# Side-chain changes in a minibinder against a Sphingopyxis WGR domain protein

The surface covered by the binder ran from a short stretch of strand and turn, across an extended loop, to one face of a helix, and it mixed acidic side chains with uncharged ones. It belonged to a WGR domain-containing protein from an unclassified Sphingopyxis, of which the sequence used may be a single domain. The binder was a helical miniprotein of 82 residues.

Target sequence: MGSIEKYLTSPNDQEQVVISKRDDATFTFQRRWRDGTGWGPLGPECGIYDSALTAETEAMQQVPWMAKLRQ

Starting binder sequence: SLRELAALLSDGELEAIVKKTVDDANAFVDARVAAGDDSDGIRALKAMADHTQKMFDNGEEKYFIYSQAVHARRFLERLQAQ

This is the structural model for those sequences.
Amino acid sequence: MGSIEKYLTSPNDQEQVVISKRDDATFTFQRRWRDGTGWGPLGPECGIYDSALTAETEAMQQVPWMAKLRQ
Amino acid sequence: SLRELAALLSDGELEAIVKKTVDDANAFVDARVAAGDDSDGIRALKAMADHTQKMFDNGEEKYFIYSQAVHARRFLERLQAQ
Repeated sequence: MGSIEKYLTSPNDQEQVVISKRDDATFTFQRRWRDGTGWGPLGPECGIYDSALTAETEAMQQVPWMAKLRQ
Repeated sequence: SLRELAALLSDGELEAIVKKTVDDANAFVDARVAAGDDSDGIRALKAMADHTQKMFDNGEEKYFIYSQAVHARRFLERLQAQ
């Protein structure tokens, strides 16, 4: 499928943003939430970008708890 | 910032930006494919253009649509400069 580049976990440990490389050489981010003892399924691809850095930067613009990571 | 610029766009202006970006990207992709180009760059541009259209069709938030379109445009411009 694709490969995971980075995991970013919310301060309350309840949400995670997963940065992935796709098979077409693009990058995306997806959100998932705690499901008991582990993580629930990955949500939809929230954008398609030309680098992992861009995907992470856009996640910081779209996901409120991630905005604090830029400071 | 892209968020500030997106906030100034009317719905009609956003639609026009999406249409122009997707049309330009697809025209470039079609020409390169017709010339036998199936490189990663062409595949990536197509994926970015398709996702731009999909986000618009799905009625995603204005910033999300605009940001996707801008990144697709920047990538197209990079390929055109090669």

Binding was never measured, and every structure and outcome described here was computed. Each round altered the current lead, initially the starting design, and was judged against it.

## Round 1: Alanine in place of Arg3

Arg3, in the binder's first helix, donated a hydrogen bond to the backbone of target Gln61. With alanine in its place, predicted affinity fell. Ala3 made no steady contact with the target, presumably because a methyl group can neither reach that far nor form a hydrogen bond. The change was dropped.

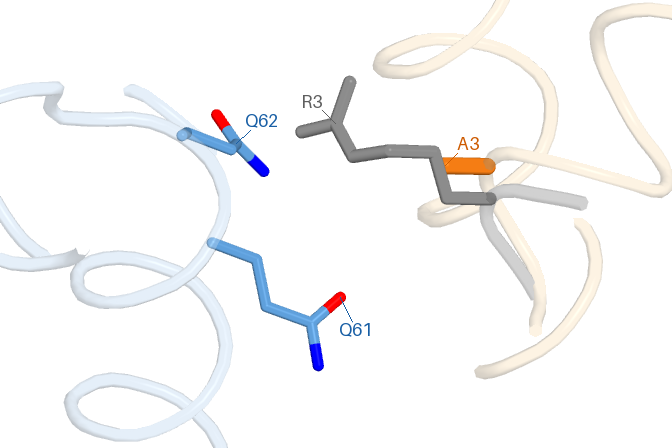
Alanine (orange) in place of binder Arg3 (gray), with target Gln61 and Gln62 in blue. Throughout, dashed lines are the polar contacts of just the one model drawn; only those that persist from model to model count as bonds in the text.

## Round 2: Asparagine in place of Ser67

Ser67, in the binder's fourth helix, was hydrogen-bonded to Glu58 on the target helix. Exchanging it for asparagine left predicted binding about the same, and serine was retained.

Asn67 kept the bond, suggesting that either small donor could serve the carboxylate. Elsewhere, binder Arg43, Ala44 and Ala47 picked up contacts along target Asp23 to Ala25, while binder Arg3 and Tyr63 lost Gln61 and His51 lost Gly47. These shifts may have offset one another.

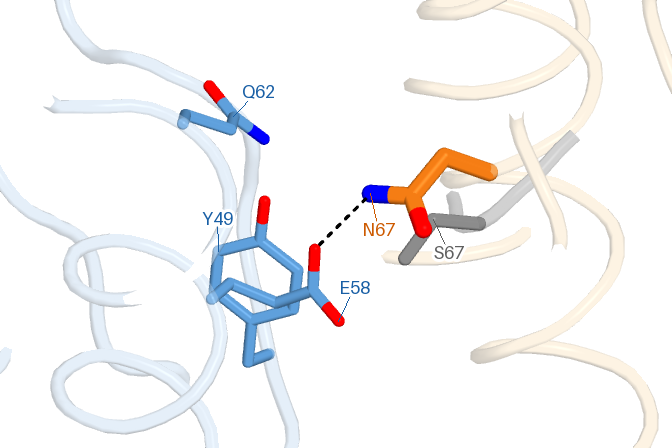
Asparagine in place of binder Ser67, with target Tyr49, Glu58 and Gln62.

## Round 3: Glutamate in place of Asp40

In the binder's third helix, Asp40 rested against target Ala25. Glutamate in its place made little difference to computed binding and was not adopted. It lay against the same alanine, so lengthening the acid apparently offered nothing new.

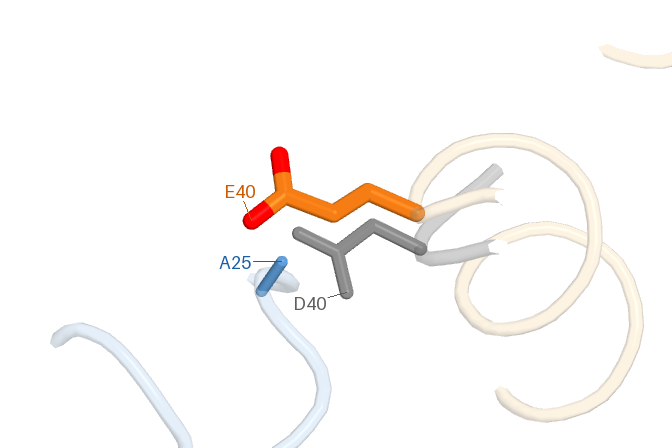
Glutamate in place of binder Asp40, beside target Ala25.

## Round 4: Valine in place of Phe75

Phe75, in the fourth helix, lay over Asp50 of the target loop. The design with valine in its place was a poorer predicted binder and was set aside. Val75 still touched Asp50, but a short, branched side chain probably covered less of the loop than the broad aromatic ring had.

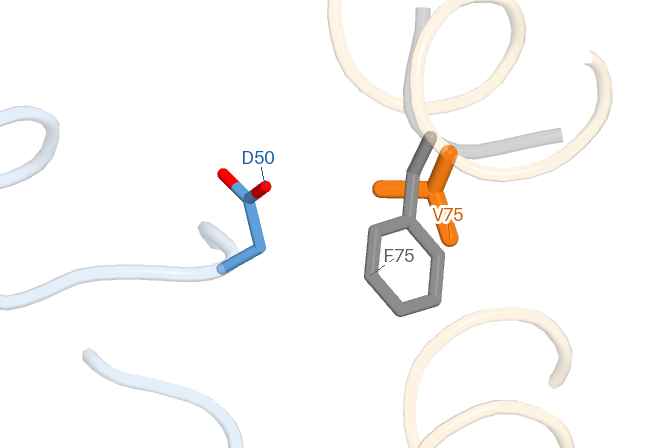
Valine in place of binder Phe75, beside target Asp50.

## Round 5: Arginine in place of Asp40 and leucine in place of Met48

Both changes fell in the third helix, where Asp40 touched target Ala25 and Met48 lay against target Ile48 and Tyr49. Predicted binding was much weaker, and neither was kept.

Arg40 sat close to target Lys21, bringing like charges together. Leu48 held on to Ile48 and met Thr26, but lost Tyr49. Either repulsion or the loss of methionine's flexible reach could have been responsible; the pair did not distinguish them.

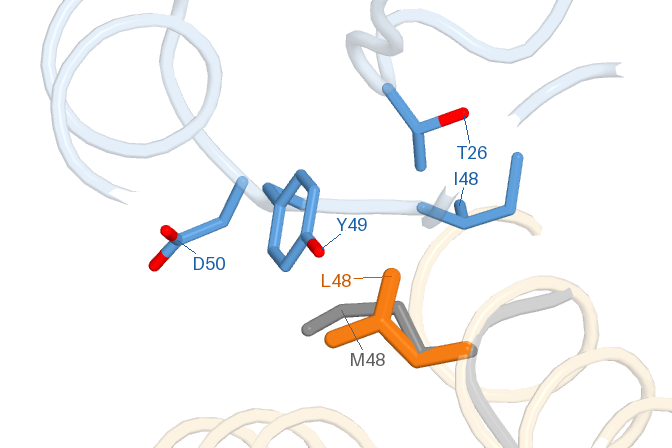
Leucine in place of binder Met48, with target Thr26, Ile48, Tyr49 and Asp50.

## Round 6: Tyrosine in place of Gln68

Gln68, in the fourth helix, both packed against target Ile48 and hydrogen-bonded to its backbone. When tyrosine took its place, computed binding went down sharply, and the change was rejected.

Tyr68 lay against Gly47 and made neither original interaction. Binder Arg43 gained contacts with target Asp23 and Asp24, and Met48 with Asp50, while Tyr63 slipped off Gln61. The likeliest cost was the backbone bond, since the rigid ring could not put a polar group where the amide had been.

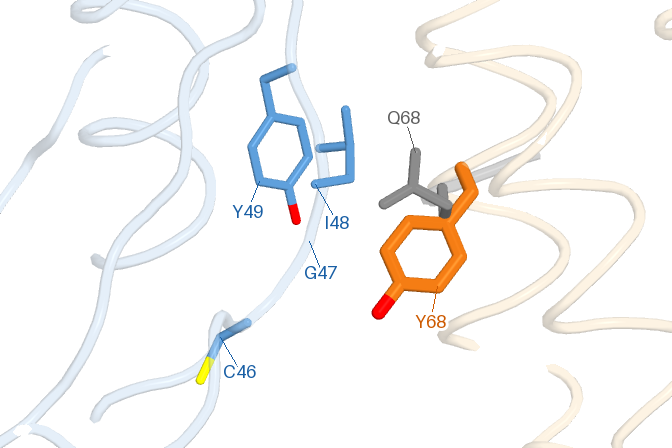
Tyrosine in place of binder Gln68, with target Cys46, Gly47, Ile48 and Tyr49.

## Round 7: Leucine in place of Asp40

Leucine was next tried in place of Asp40, the neighbour of target Ala25. Predicted affinity rose, and this design became the current lead.

Leu40 packed against target Asp24 instead, and binder Met48 gained a contact with Asp50. Removing a negative charge near target Asp23 and Asp24 may have helped, as may leucine's ability to lie against the nonpolar part of a side chain.

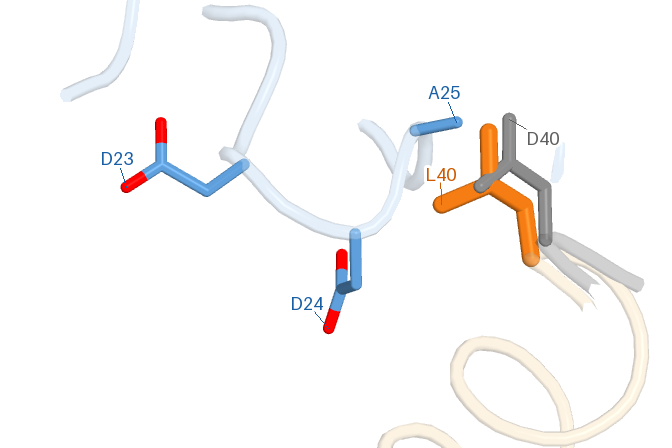
Leucine in place of binder Asp40, with target Asp23, Asp24 and Ala25.

## Round 8: Leucine in place of Gln68

In the current lead, Gln68 still engaged target Ile48 through packing and a backbone hydrogen bond. Leucine in its place gave a far poorer predicted binder and was discarded. Leu68 touched Gly47 and Tyr49 but not Ile48. Because leucine is close to glutamine in size, the result pointed to the missing amide more than to bulk.

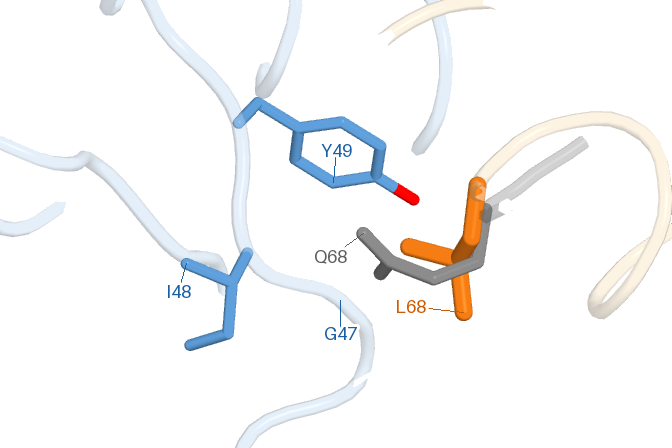
Leucine in place of binder Gln68, with target Gly47, Ile48 and Tyr49.

## Round 9: Histidine in place of Phe64

Phe64, early in the fourth helix, leaned on target Gln62. With histidine in its place, predicted affinity was essentially unchanged, so the lead stood. His64 leaned on the same glutamine, which suggested that this contact did not require a large hydrophobic ring.

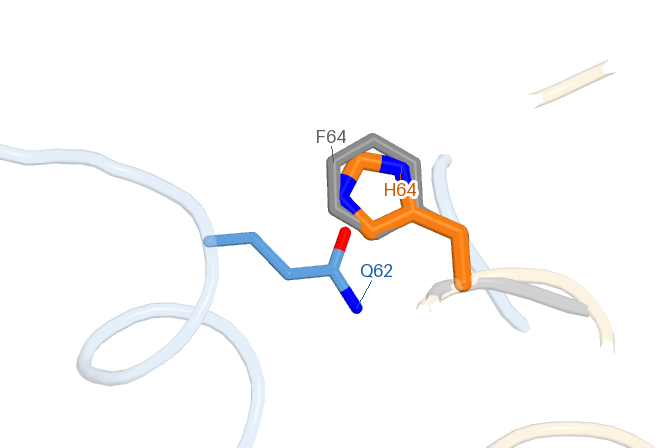
Histidine in place of binder Phe64, beside target Gln62.

## Round 10: Glutamate in place of Leu5 and leucine in place of Phe64

Leu5, in the first helix, had no lasting contact with the target, whereas Phe64 touched Gln62. With both replaced, predicted affinity fell steeply, and the pair was not carried forward.

Glu5 also stayed clear of the target, and Leu64 still met Gln62. Binder Leu40 gained target Ala25, and Met48 lost Asp50. These small differences did not explain so large a fall.

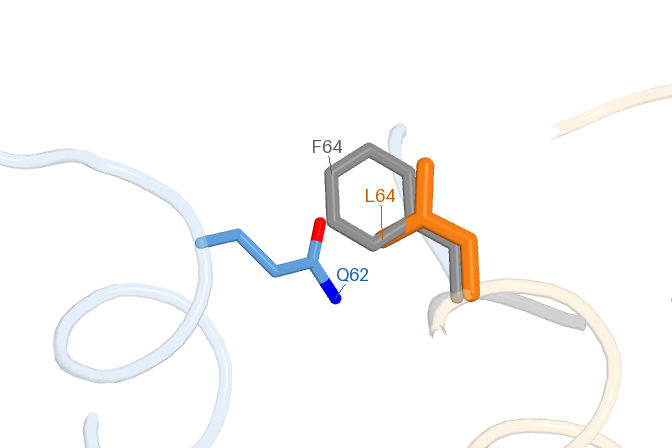
Leucine in place of binder Phe64, beside target Gln62.

## Round 11: Tyrosine in place of His51 and lysine in place of Ser67

His51, in the third helix, packed against target Gly47 and Ile48 and, in the current lead, hydrogen-bonded to the Gly47 backbone. Ser67 was bonded to target Glu58. Together the changes made predicted binding far weaker, and both were dropped.

The new contacts looked favourable in themselves. Tyr51 kept those of histidine and added a bond to the Glu45 backbone, while Lys67 formed a salt bridge with Glu58 and a hydrogen bond with Gln61. Binder Leu40 also gained Ala25. However, Arg3 lost its bond to Gln61, and Tyr63 traded its Glu58 bond and Gln61 packing for a hydrogen bond to Gln61. The larger side chains may have displaced their neighbours, though neither could be blamed individually.

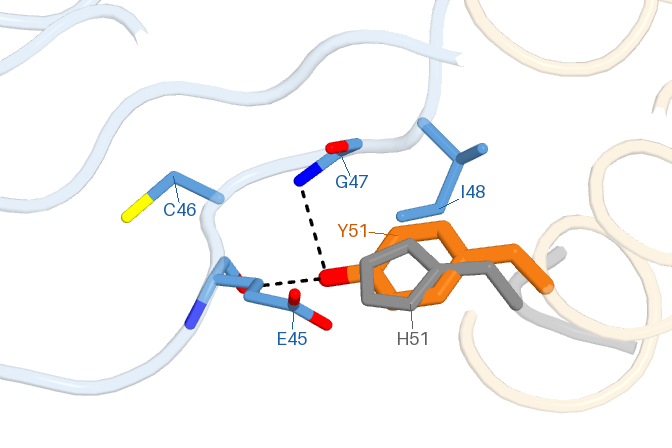
Tyrosine in place of binder His51, with target Glu45, Cys46, Gly47 and Ile48.

## Round 12: Histidine in place of Leu40

Leu40 lay against target Asp24. Computed binding went down with histidine in its place, so leucine stayed. His40 touched Ala25 instead, as aspartate and glutamate had, consistent with a preference for a nonpolar side chain able to settle against Asp24.

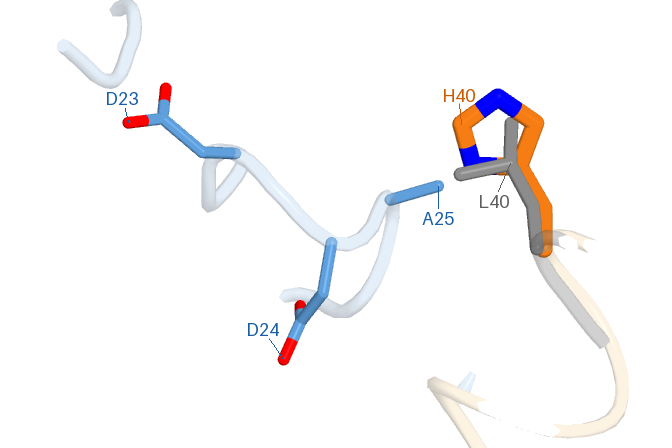
Histidine in place of binder Leu40, with target Asp23, Asp24 and Ala25.

## Round 13: Glutamine in place of both Arg3 and Tyr63

Arg3 was bonded to the backbone of target Gln61, and Tyr63, in the fourth helix, packed against that residue and hydrogen-bonded to Glu58. With glutamine at both positions, predicted binding held roughly level, and the lead was unchanged.

Gln3 packed against Gln61 and hydrogen-bonded to it, while Gln63 had no steady partner. Either Tyr63 contributed little or Gln3 made up for its loss.

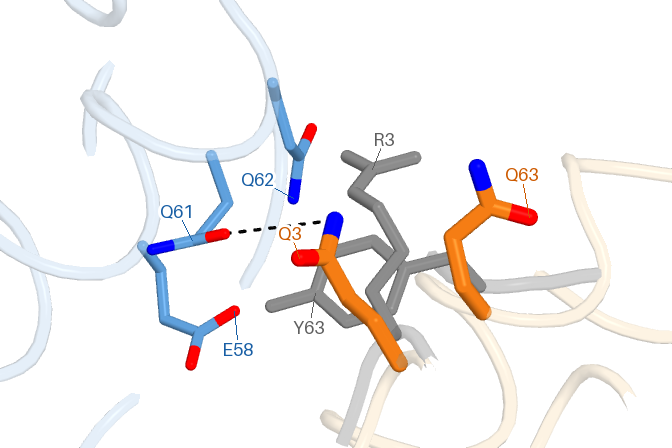
Glutamine in place of binder Arg3 and Tyr63, with target Glu58, Gln61 and Gln62.

## Round 14: Valine in place of Gln68

Valine was tried in place of Gln68, which bonded to the backbone of target Ile48 and packed against it. Predicted affinity fell a long way, and glutamine was kept. The variant could not be placed on the target with confidence, so no new contacts could be assigned. Valine lacks both the reach and the amide that the original bond presumably required.

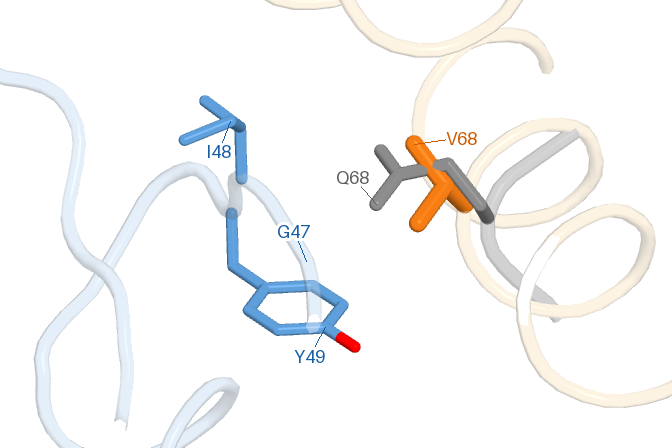
Valine in place of binder Gln68, with target Gly47, Ile48 and Tyr49.

## Round 15: Tyrosine in place of Gln68, alongside Leu40

Tyrosine again replaced Gln68, the partner of target Ile48, this time in the lead carrying Leu40. The result was a much poorer predicted binder, which was abandoned. No reliable binding arrangement emerged, and Leu40 evidently could not compensate for the loss of the glutamine.

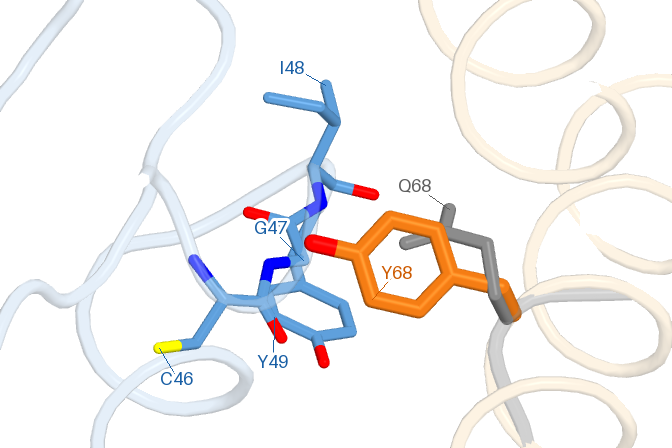
Tyrosine in place of binder Gln68, laid onto the earlier design's pose, with target Cys46, Gly47, Ile48 and Tyr49.

## Round 16: Glutamate in place of Leu5 and proline in place of Phe64

Leu5 had no steady partner on the target, and Phe64 rested on Gln62. With this pair of changes, predicted binding was stronger, and both were carried forward.

Glu5 remained away from the target, and Pro64 packed against Gln62. The variant differed from that of round 10 only at position 64, so proline was clearly preferred to leucine when Glu5 was present. Contacts did not explain why, although proline is often accommodated near the start of a helix and may have stiffened it. The effect of Glu5 alone remained unknown.

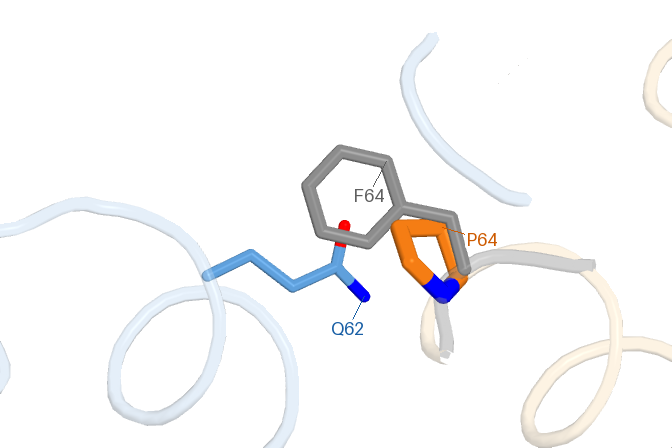
Proline in place of binder Phe64, beside target Gln62.

## The final design

The best design carried glutamate in place of Leu5, leucine in place of Asp40 and proline in place of Phe64. It was a far better predicted binder than the starting design, and its interface was modelled with confidence.

Final binder sequence: SLREEAALLSDGELEAIVKKTVDDANAFVDARVAAGDDSLGIRALKAMADHTQKMFDNGEEKYPIYSQAVHARRFLERLQAQ

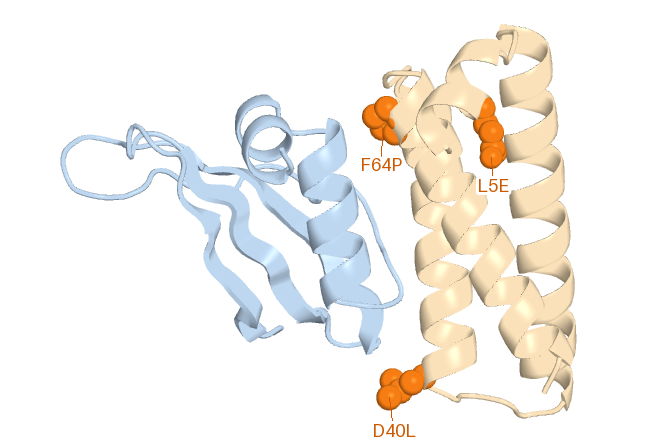
The final complex, with the target in pale blue, the binder in pale orange and the side chains that differ from the start as orange spheres.

## What the predictions favour on this target

At the target loop, the predictions most clearly favoured glutamine at binder position 68, bonded to the Ile48 backbone; tyrosine, leucine and valine each weakened computed binding greatly. Binder Met48 and His51 packed along the same loop and were replaced only within unfavourable pairs. Over target Asp50, phenylalanine was preferred to valine at position 75. Binder Arg78 formed a salt bridge with Asp50, and His71 touched Tyr49 and Thr54 and bonded to Glu58, but neither was varied.

At the target helix, the predictions favoured a long polar side chain at binder position 3 to reach Gln61, and accepted serine or asparagine at 67 for Glu58. Tyr63 was dispensable when Gln3 was present. Against Gln62, proline did best at position 64, in company with Glu5, while phenylalanine and histidine were comparable. Beside target Asp24, leucine was preferred at position 40 to an acid or histidine.

Beyond replacing Gln68 or trimming Arg3 and Phe75, the predictions argued against three combinations: Arg40, near target Lys21, with Leu48; Glu5 with Leu64; and Tyr51 with Lys67, whose added polar contacts came with much weaker predicted binding.